Student: The target is an NmrA family NAD(P)-binding protein from Myxococcota.

Target sequence: MLDPAGFVDGRRLLTVIRTDRPIALIAPEDIGKSAAAAIHDPATFNGVTLQLAGDLLTLPQIADILSRLDGKEYVVQSGTVEEAVAAGLHPGVARGLTYMNVAPVLARPELARSYGLSLMSFETWARQRRGLT

Starting minibinder: MKIINVDIDFVDEDGKHTLTVKVSDSKGNYVILGQLSSPNPRKDARLVSKSLRKHITKKLATPDEAVEVIVRPKFRKINH

The two are predicted to dock like this:
Amino acid sequence: MLDPAGFVDGRRLLTVIRTDRPIALIAPEDIGKSAAAAIHDPATFNGVTLQLAGDLLTLPQIADILSRLDGKEYVVQSGTVEEAVAAGLHPGVARGLTYMNVAPVLARPELARSYGLSLMSFETWARQRRGLT
Amino acid sequence: MKIINVDIDFVDEDGKHTLTVKVSDSKGNYVILGQLSSPNPRKDARLVSKSLRKHITKKLATPDEAVEVIVRPKFRKINH
Repeated sequence: MLDPAGFVDGRRLLTVIRTDRPIALIAPEDIGKSAAAAIHDPATFNGVTLQLAGDLLTLPQIADILSRLDGKEYVVQSGTVEEAVAAGLHPGVARGLTYMNVAPVLARPELARSYGLSLMSFETWARQRRGLT
Repeated sequence: MKIINVDIDFVDEDGKHTLTVKVSDSKGNYVILGQLSSPNPRKDARLVSKSLRKHITKKLATPDEAVEVIVRPKFRKINH
């Protein structure tokens, strides 16, 4: 998941994703940096599949970070497909997101560190997009 | 000239949007950045492509040898 704001309806994070499931997050900038480092060092990386994340967060944790940064309350509204569609989520998106509730979360921030890669946290990414360092 | 190929696969499987990035050079070396979930795949593909061109060029280019990054997106829809 590269940009969690894609789930936002105003300050409401409307979803079918369970609130207790961590989501693996990586910034597009870090995808480019990691790929460049890897292709430059084929002795380490040739043929490797990199399961990269800068952060692992639940949607409530994401909402809490955004609330602190923006000074306004973000809330998570999670429900069944039927409930989410009734609340305004596109039916195709709602069905597609149910995969997130059963897929194993393979990407871990510590895997990037084991390769010597430094990836930004979600909060660092969110601060940068807001001009906050 | 160094030629770096970037293959970006978009897969839309019943609303599940995933993005897979493979980067390869002319010597047969490659790396795969695994399946990435994307709620806005067109925006994320543009951001990822821009980041890949920027950082691959910066990392690999030398005064004596330029780098050409070729980005090849593929868009697939899978219905059940």

Tutor: Every structure and effect we discuss comes from computer prediction rather than measurement.

Student: How does the L60Q swap alter the interaction with the target?

Tutor: The predicted interaction is diminished. Leu60, on the binder's helix, rests against target His40, whereas glutamine only grazes it. A nonpolar side chain seems to cover that ring better.

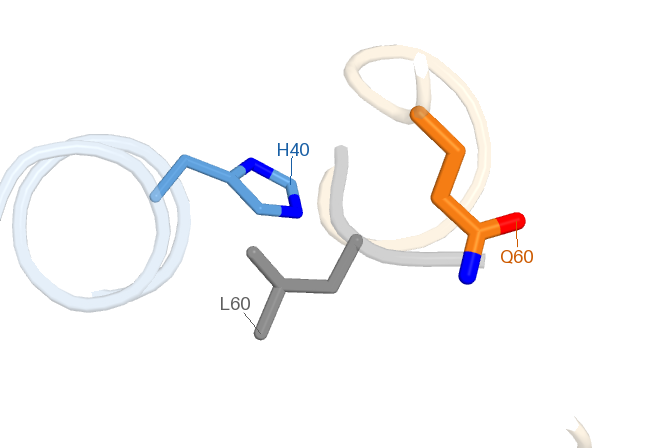
L60Q near target His40, with the old binder overlaid on the new pose: old side chain gray, new orange, target residues blue. In every panel, a dashed line is a polar contact in that particular model; the discussion ignores those that don't recur across predictions.

Student: Do S37V, S51W and H55M together damage binding?

Tutor: They don't; predicted binding is stable, and the parent sequence stays. The binder's helix gives up hydrogen bonds from Ser51 and His55 and a salt bridge from Lys54, all around target Glu29. Trp51 and Met55 pack there instead, and loop residue Val37 meets target Met100, so packing may offset the lost polar bonds.

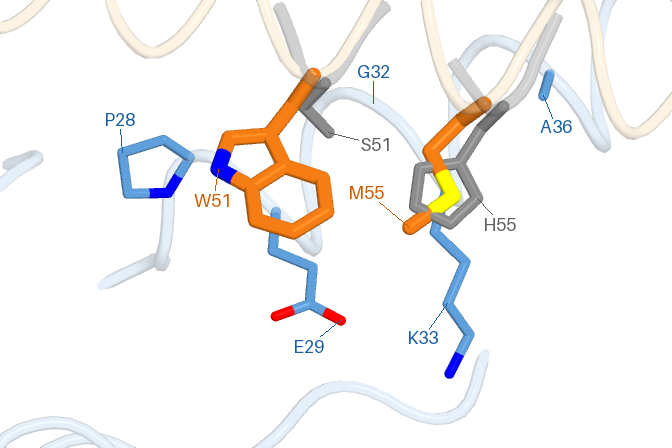
H55M and S51W with target Pro28, Glu29, Gly32, Lys33 and Ala36.

Student: How does the variant with I8L, Q35M and N40D fare?

Tutor: It is predicted to fare better and becomes the parent sequence. Binder positions 8 and 40 have no lasting target contact, and Met35, on the third strand, only brushes target Gln51. Nearby binder Leu33 gains target Leu50, but the contacts don't single out a responsible swap.

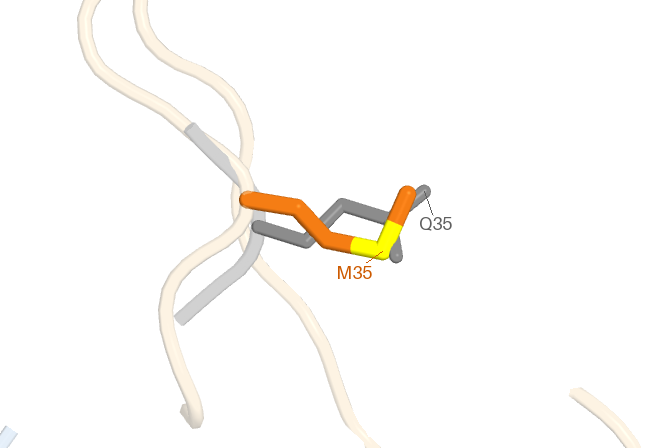
Q35M, with no target residue close enough to draw.

Student: How does I56M compare with that parent sequence?

Tutor: It probably underperforms it. Ile56, on the binder's helix, sits against target Ala36, and methionine also reaches Ile39 and His40. However, binder His55 loses its hydrogen bond to target Glu29, and Ser51 changes backbone partners. The longer side chain may nudge the helix out of place.

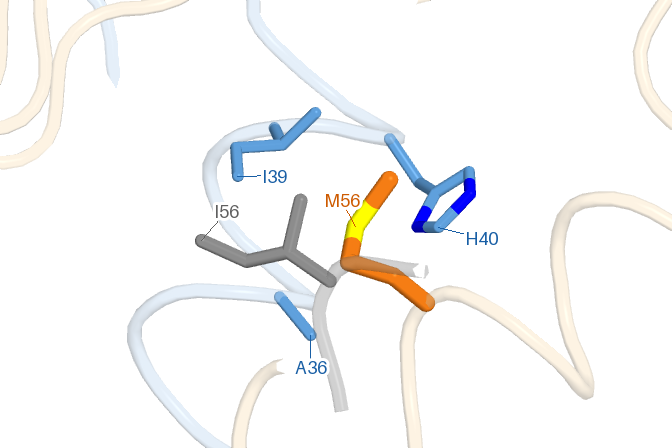
I56M with target Ala36, Ile39 and His40.

Student: What do D44F, S51N and K54Y do to affinity?

Tutor: Predicted affinity decreases sharply, and no reliable bound arrangement emerges. These helix swaps replace Ser51, which bonds to the backbone of target Pro28, Glu29 and Gly32, and Lys54, which pairs with Glu29's negative charge. Both interactions were lost earlier without net cost, so that alone may not explain it.

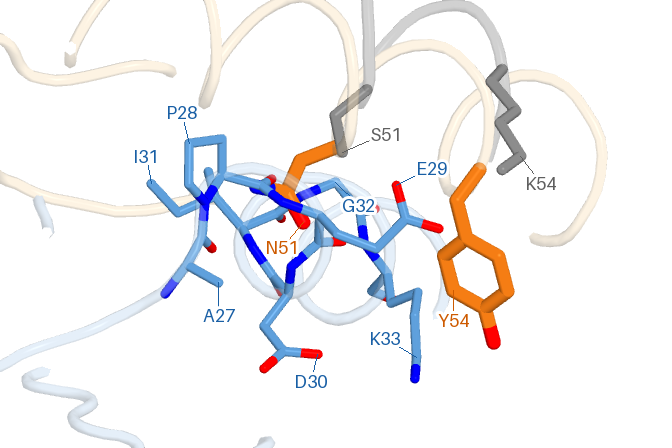
S51N and K54Y overlaid on the earlier design's pose, beside target Ala27 through Lys33.

Student: How do S24I, G28T and V48M alter the interaction?

Tutor: It is greatly diminished in the prediction. Met48 keeps valine's target partners, Pro28 and Ile31, while Ile24 makes no lasting contact. Thr28 meets target Asn46, but its binder neighbors Asn29 and Tyr30 lose their hold on that residue. The start of the third strand may be disturbed, though no swap is isolated.

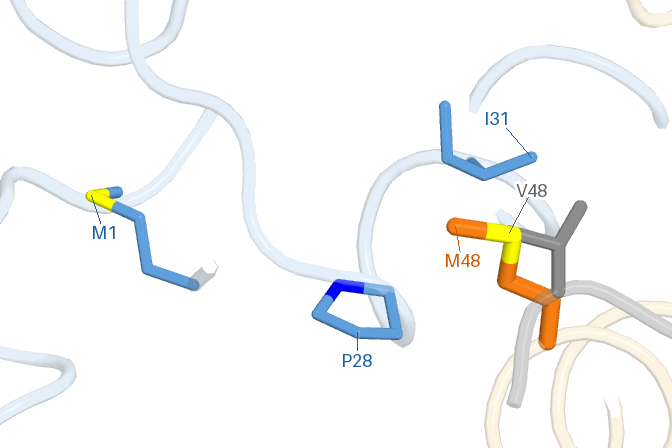
V48M with target Met1, Pro28 and Ile31.

Student: Do G15Q, Y30W and L60D hurt binding?

Tutor: They do; predicted binding suffers badly, and the binder shifts. Trp30 preserves tyrosine's backbone bonds to target Asn46 and Gly47, and loop residue Gln15 hardly reaches the target. Asp60 abandons target His40, and the helix loses hydrogen bonds. Position 60 is a plausible contributor, given the glutamine result.

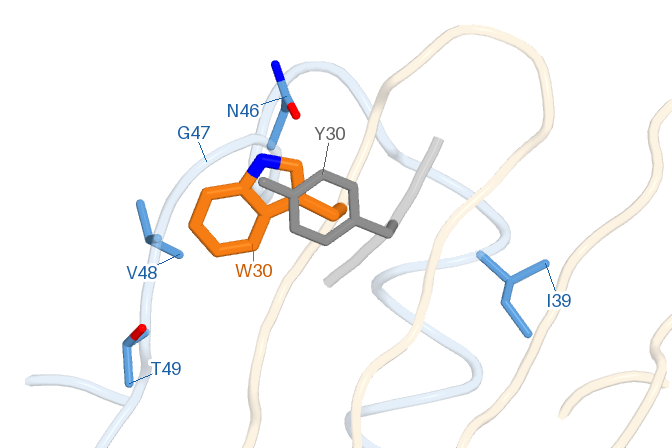
Y30W with target Ile39 and Asn46 through Thr49.

Student: How does L19K fare?

Tutor: About equally in the prediction, so it isn't kept. On the binder's second strand, leucine only skims target Met1 and lysine only skims Ile31. Such a peripheral position apparently tolerates a charge.

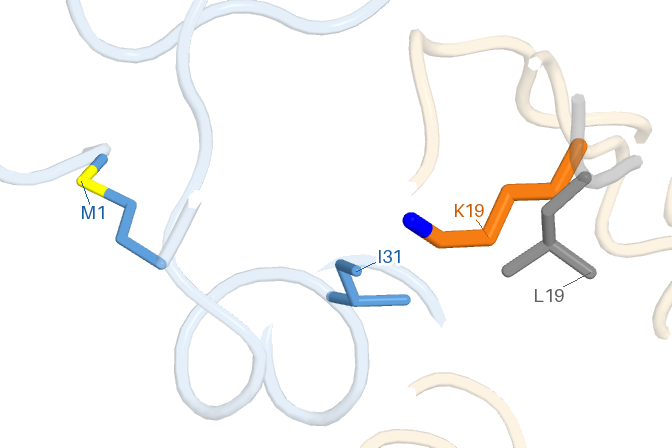
L19K with target Met1 and Ile31.

Student: How do N29H, V31M and I56N together compare with the parent sequence?

Tutor: They probably underperform it by a wide margin. On the third strand, His29 loses target Pro42, and Met31 trades target Leu50 for Phe45. Asn56 replaces nonpolar packing on target Ala36 with a hydrogen bond to His40. The binder shifts and loses helix hydrogen bonds, so the new bond seems poor compensation.

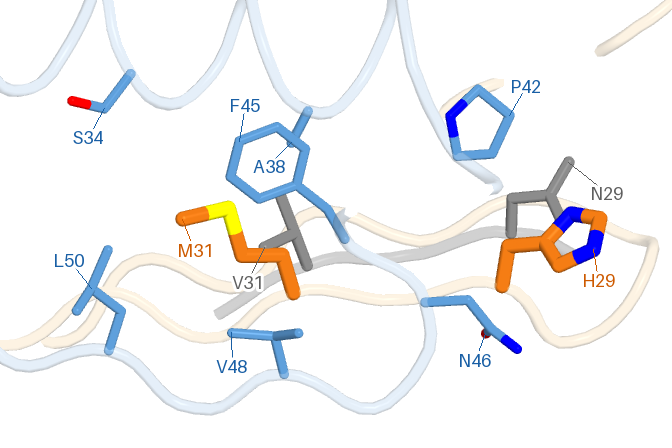
V31M and N29H with target Ser34, Ala38, Pro42, Phe45, Asn46, Val48 and Leu50.

Student: What is the effect of D25E, L36I and D44N on affinity?

Tutor: Predicted affinity decreases. Ile36 keeps leucine's contact with target Ile31, and position 44 stays marginal. Glu25, on the second strand, loses aspartate's contact with target Ile39, while binder Tyr30 loses its bond to target Asn46. Even conservative swaps may loosen this edge.

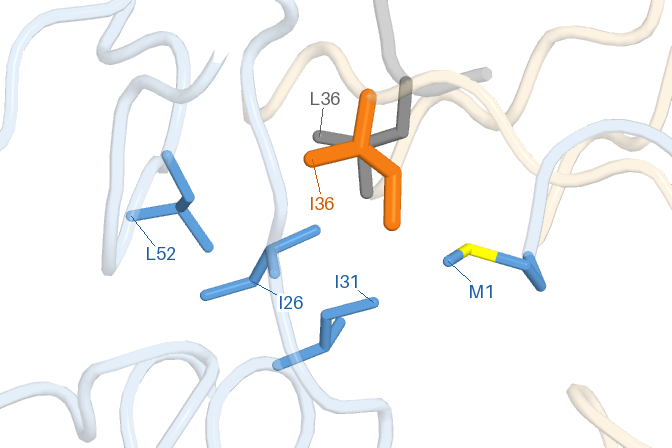
L36I with target Met1, Ile26, Ile31 and Leu52.

Student: How do I32V, L52F and L60M change the interaction?

Tutor: The modelled interaction is much weaker. Val32 retains the backbone pairing with target Val48 and Leu50. Phe52 spreads from target Gly32 onto Ala35, Ala36 and Ile39, but the helix's hydrogen bonds rearrange and Met60 leaves target His40. The bulky ring may wedge the helices apart, although its effect isn't isolated.

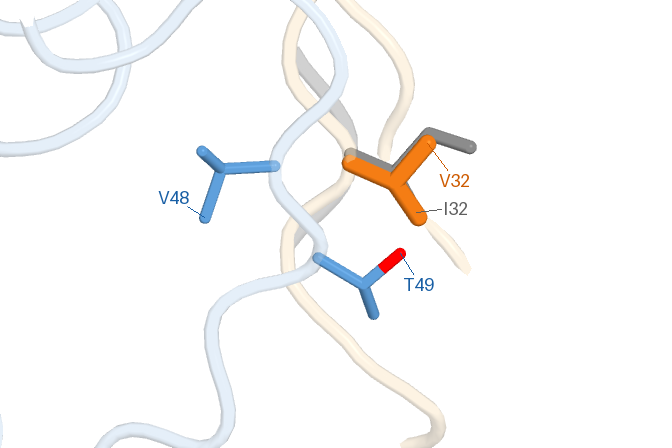
I32V with target Val48 and Thr49.

Student: Does L60H damage binding?

Tutor: It does; predicted binding suffers. Histidine makes no lasting target contact where leucine lay against target His40. Glutamine, aspartate and methionine also lost that packing, suggesting that leucine's shape matters along with its nonpolar character.

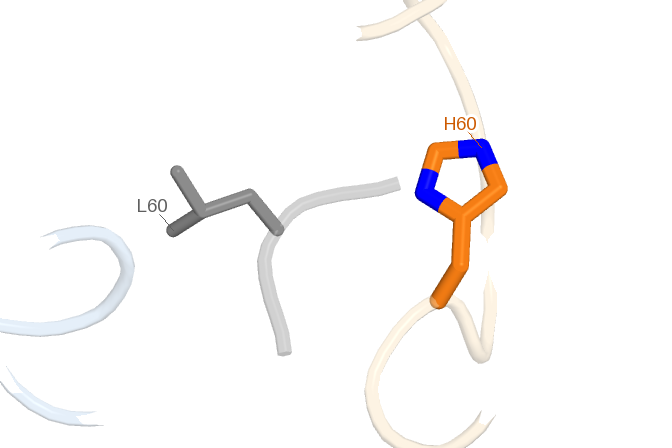
L60H, with the old binder overlaid on the new pose and no target residue close enough to draw.

Student: How does the variant with L33K, D44W and L52Y fare?

Tutor: Far worse, with no dependable complex predicted. In the parent sequence, binder Leu33 nestles among target Ile31, Ala35, Leu50 and Leu52, a greasy patch where burying lysine should be costly. The larger rings at binder positions 44 and 52 could also crowd the interface.

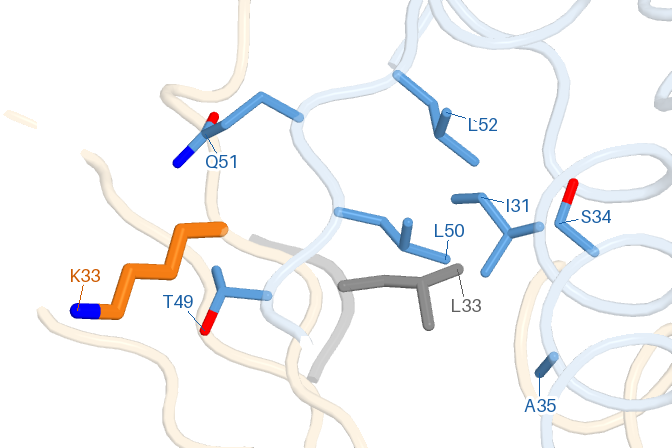
L33K overlaid on the earlier design's pose, with target Ile31, Ser34, Ala35 and Thr49 through Leu52.

Student: How does K59N compare with the parent sequence?

Tutor: It probably matches it, and isn't carried forward. This helix position keeps target Ala36 but loses His40, while binder Leu60 gains target Ile39. Lysine's charge seems dispensable here.

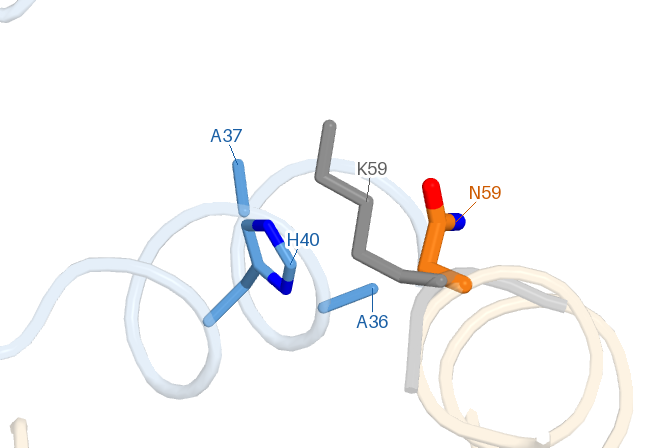
K59N with target Ala36, Ala37 and His40.

Student: How do D14E, M35F and I56D affect affinity?

Tutor: Predicted affinity falls steeply. Loop residue Glu14 remains peripheral, and Phe35 gains packing on target Ile26 and Ile31. Asp56, though, brings a charge to nonpolar target Ala36 and hardly engages it. That is a likely contributor, since every variant replacing Ile56 has lost ground.

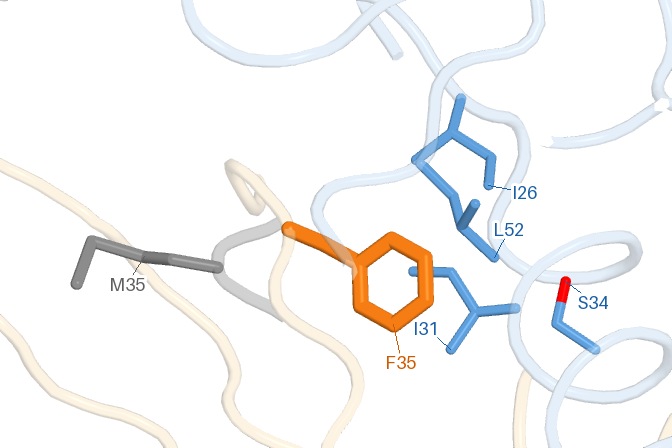
M35F, with the old binder overlaid on the new pose, beside target Ile26, Ile31, Ser34 and Leu52.

Student: How does P39A alter the interaction?

Tutor: It leaves the predicted interaction essentially unaltered, so proline stays. Either residue in this binder loop only brushes the target around Asp3, so little seems to depend on the ring.

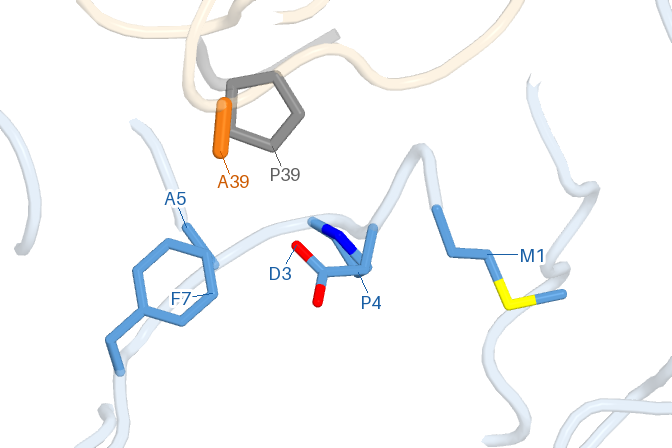
P39A with target Met1, Asp3, Pro4, Ala5 and Phe7.

Student: Does S26A hurt binding?

Tutor: It doesn't; predicted binding improves, and this becomes the parent sequence. Neither residue in this binder loop makes lasting target contact. Elsewhere, binder Val31 gains target Val48 and binder Pro39 gains target Gly6. Any benefit seems indirect, and the contacts don't establish its cause.

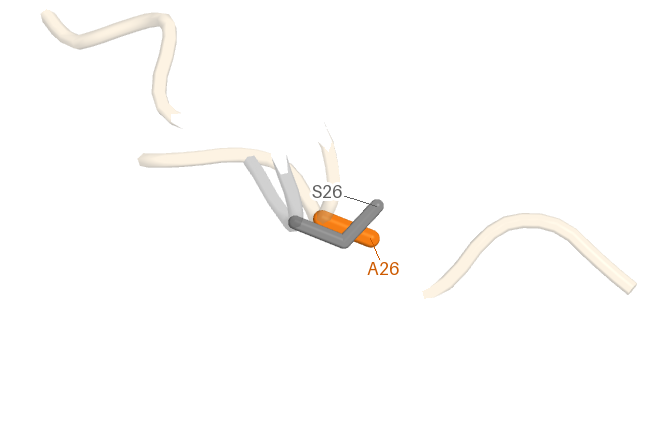
S26A, with no target residue close enough to draw.

Student: How does the variant with G34K, M35Q and D44F fare?

Tutor: Far worse in the prediction, with the binder docking differently. In the current parent sequence, Gly34 pairs with the backbone of target Leu50 and Leu52, Met35 lies against target Leu2, Ile26 and Ile31, and Asp44 meets target Leu2. All of that disappears. Glycine's position may have no room for lysine, though the other swaps could contribute.

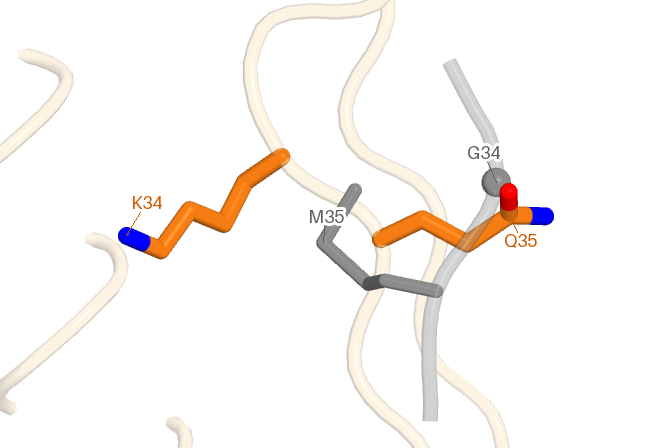
M35Q and G34K, with the old binder overlaid on the new pose and no target residue close enough to draw.

Student: Which design is best overall?

Tutor: The one carrying I8L, S26A, Q35M and N40D. It is predicted to bind far better than the start, with a confidently modelled interface.

Final sequence: MKIINVDLDFVDEDGKHTLTVKVSDAKGNYVILGMLSSPDPRKDARLVSKSLRKHITKKLATPDEAVEVIVRPKFRKINH

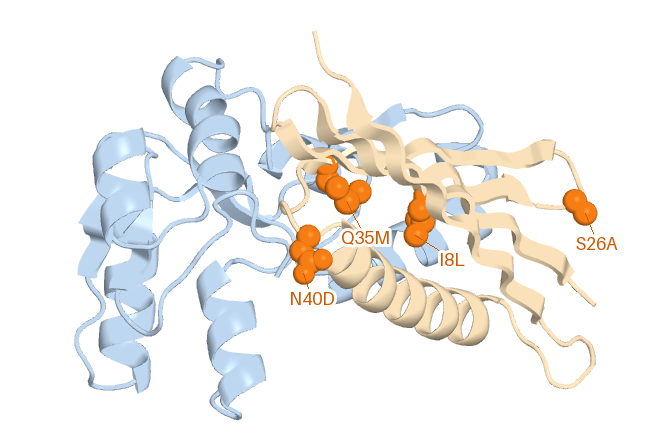
The final complex, with target pale blue, binder pale orange and side chains that differ from the start as orange spheres.

Student: What does this target want from a binder?

Tutor: The predictions favor a strand and a helix working together. Binder Tyr30, Ile32 and Gly34 make backbone bonds along target Asn46 through Leu52, while nonpolar Val31, Leu33 and Met35 cover the adjoining hydrophobic surface. Binder Val23, Asp25 and Asn29 hold the edge around target Ile39, Pro42 and Asn46.

On the binder's helix, they favor medium-sized aliphatic side chains: Val48, Leu52, Ile56 and Leu60, facing the target from Ile31 to His40. Single swaps support Ile56 and Leu60 most directly. Binder Ser51, Lys54 and His55 supply polar bonds around target Glu29, though packing may substitute. Binder positions 19, 39 and 59 each tolerate the swap tried, and alanine is favored over serine at 26.

The predictions disfavor lengthening Ile56 or replacing Leu60. With less certainty, because the swaps came in groups, they also disfavor charges at binder positions 33, 34 and 56, and aromatic rings at 44 and 52. Extra contacts seem to offer little when they unsettle the strand or helix.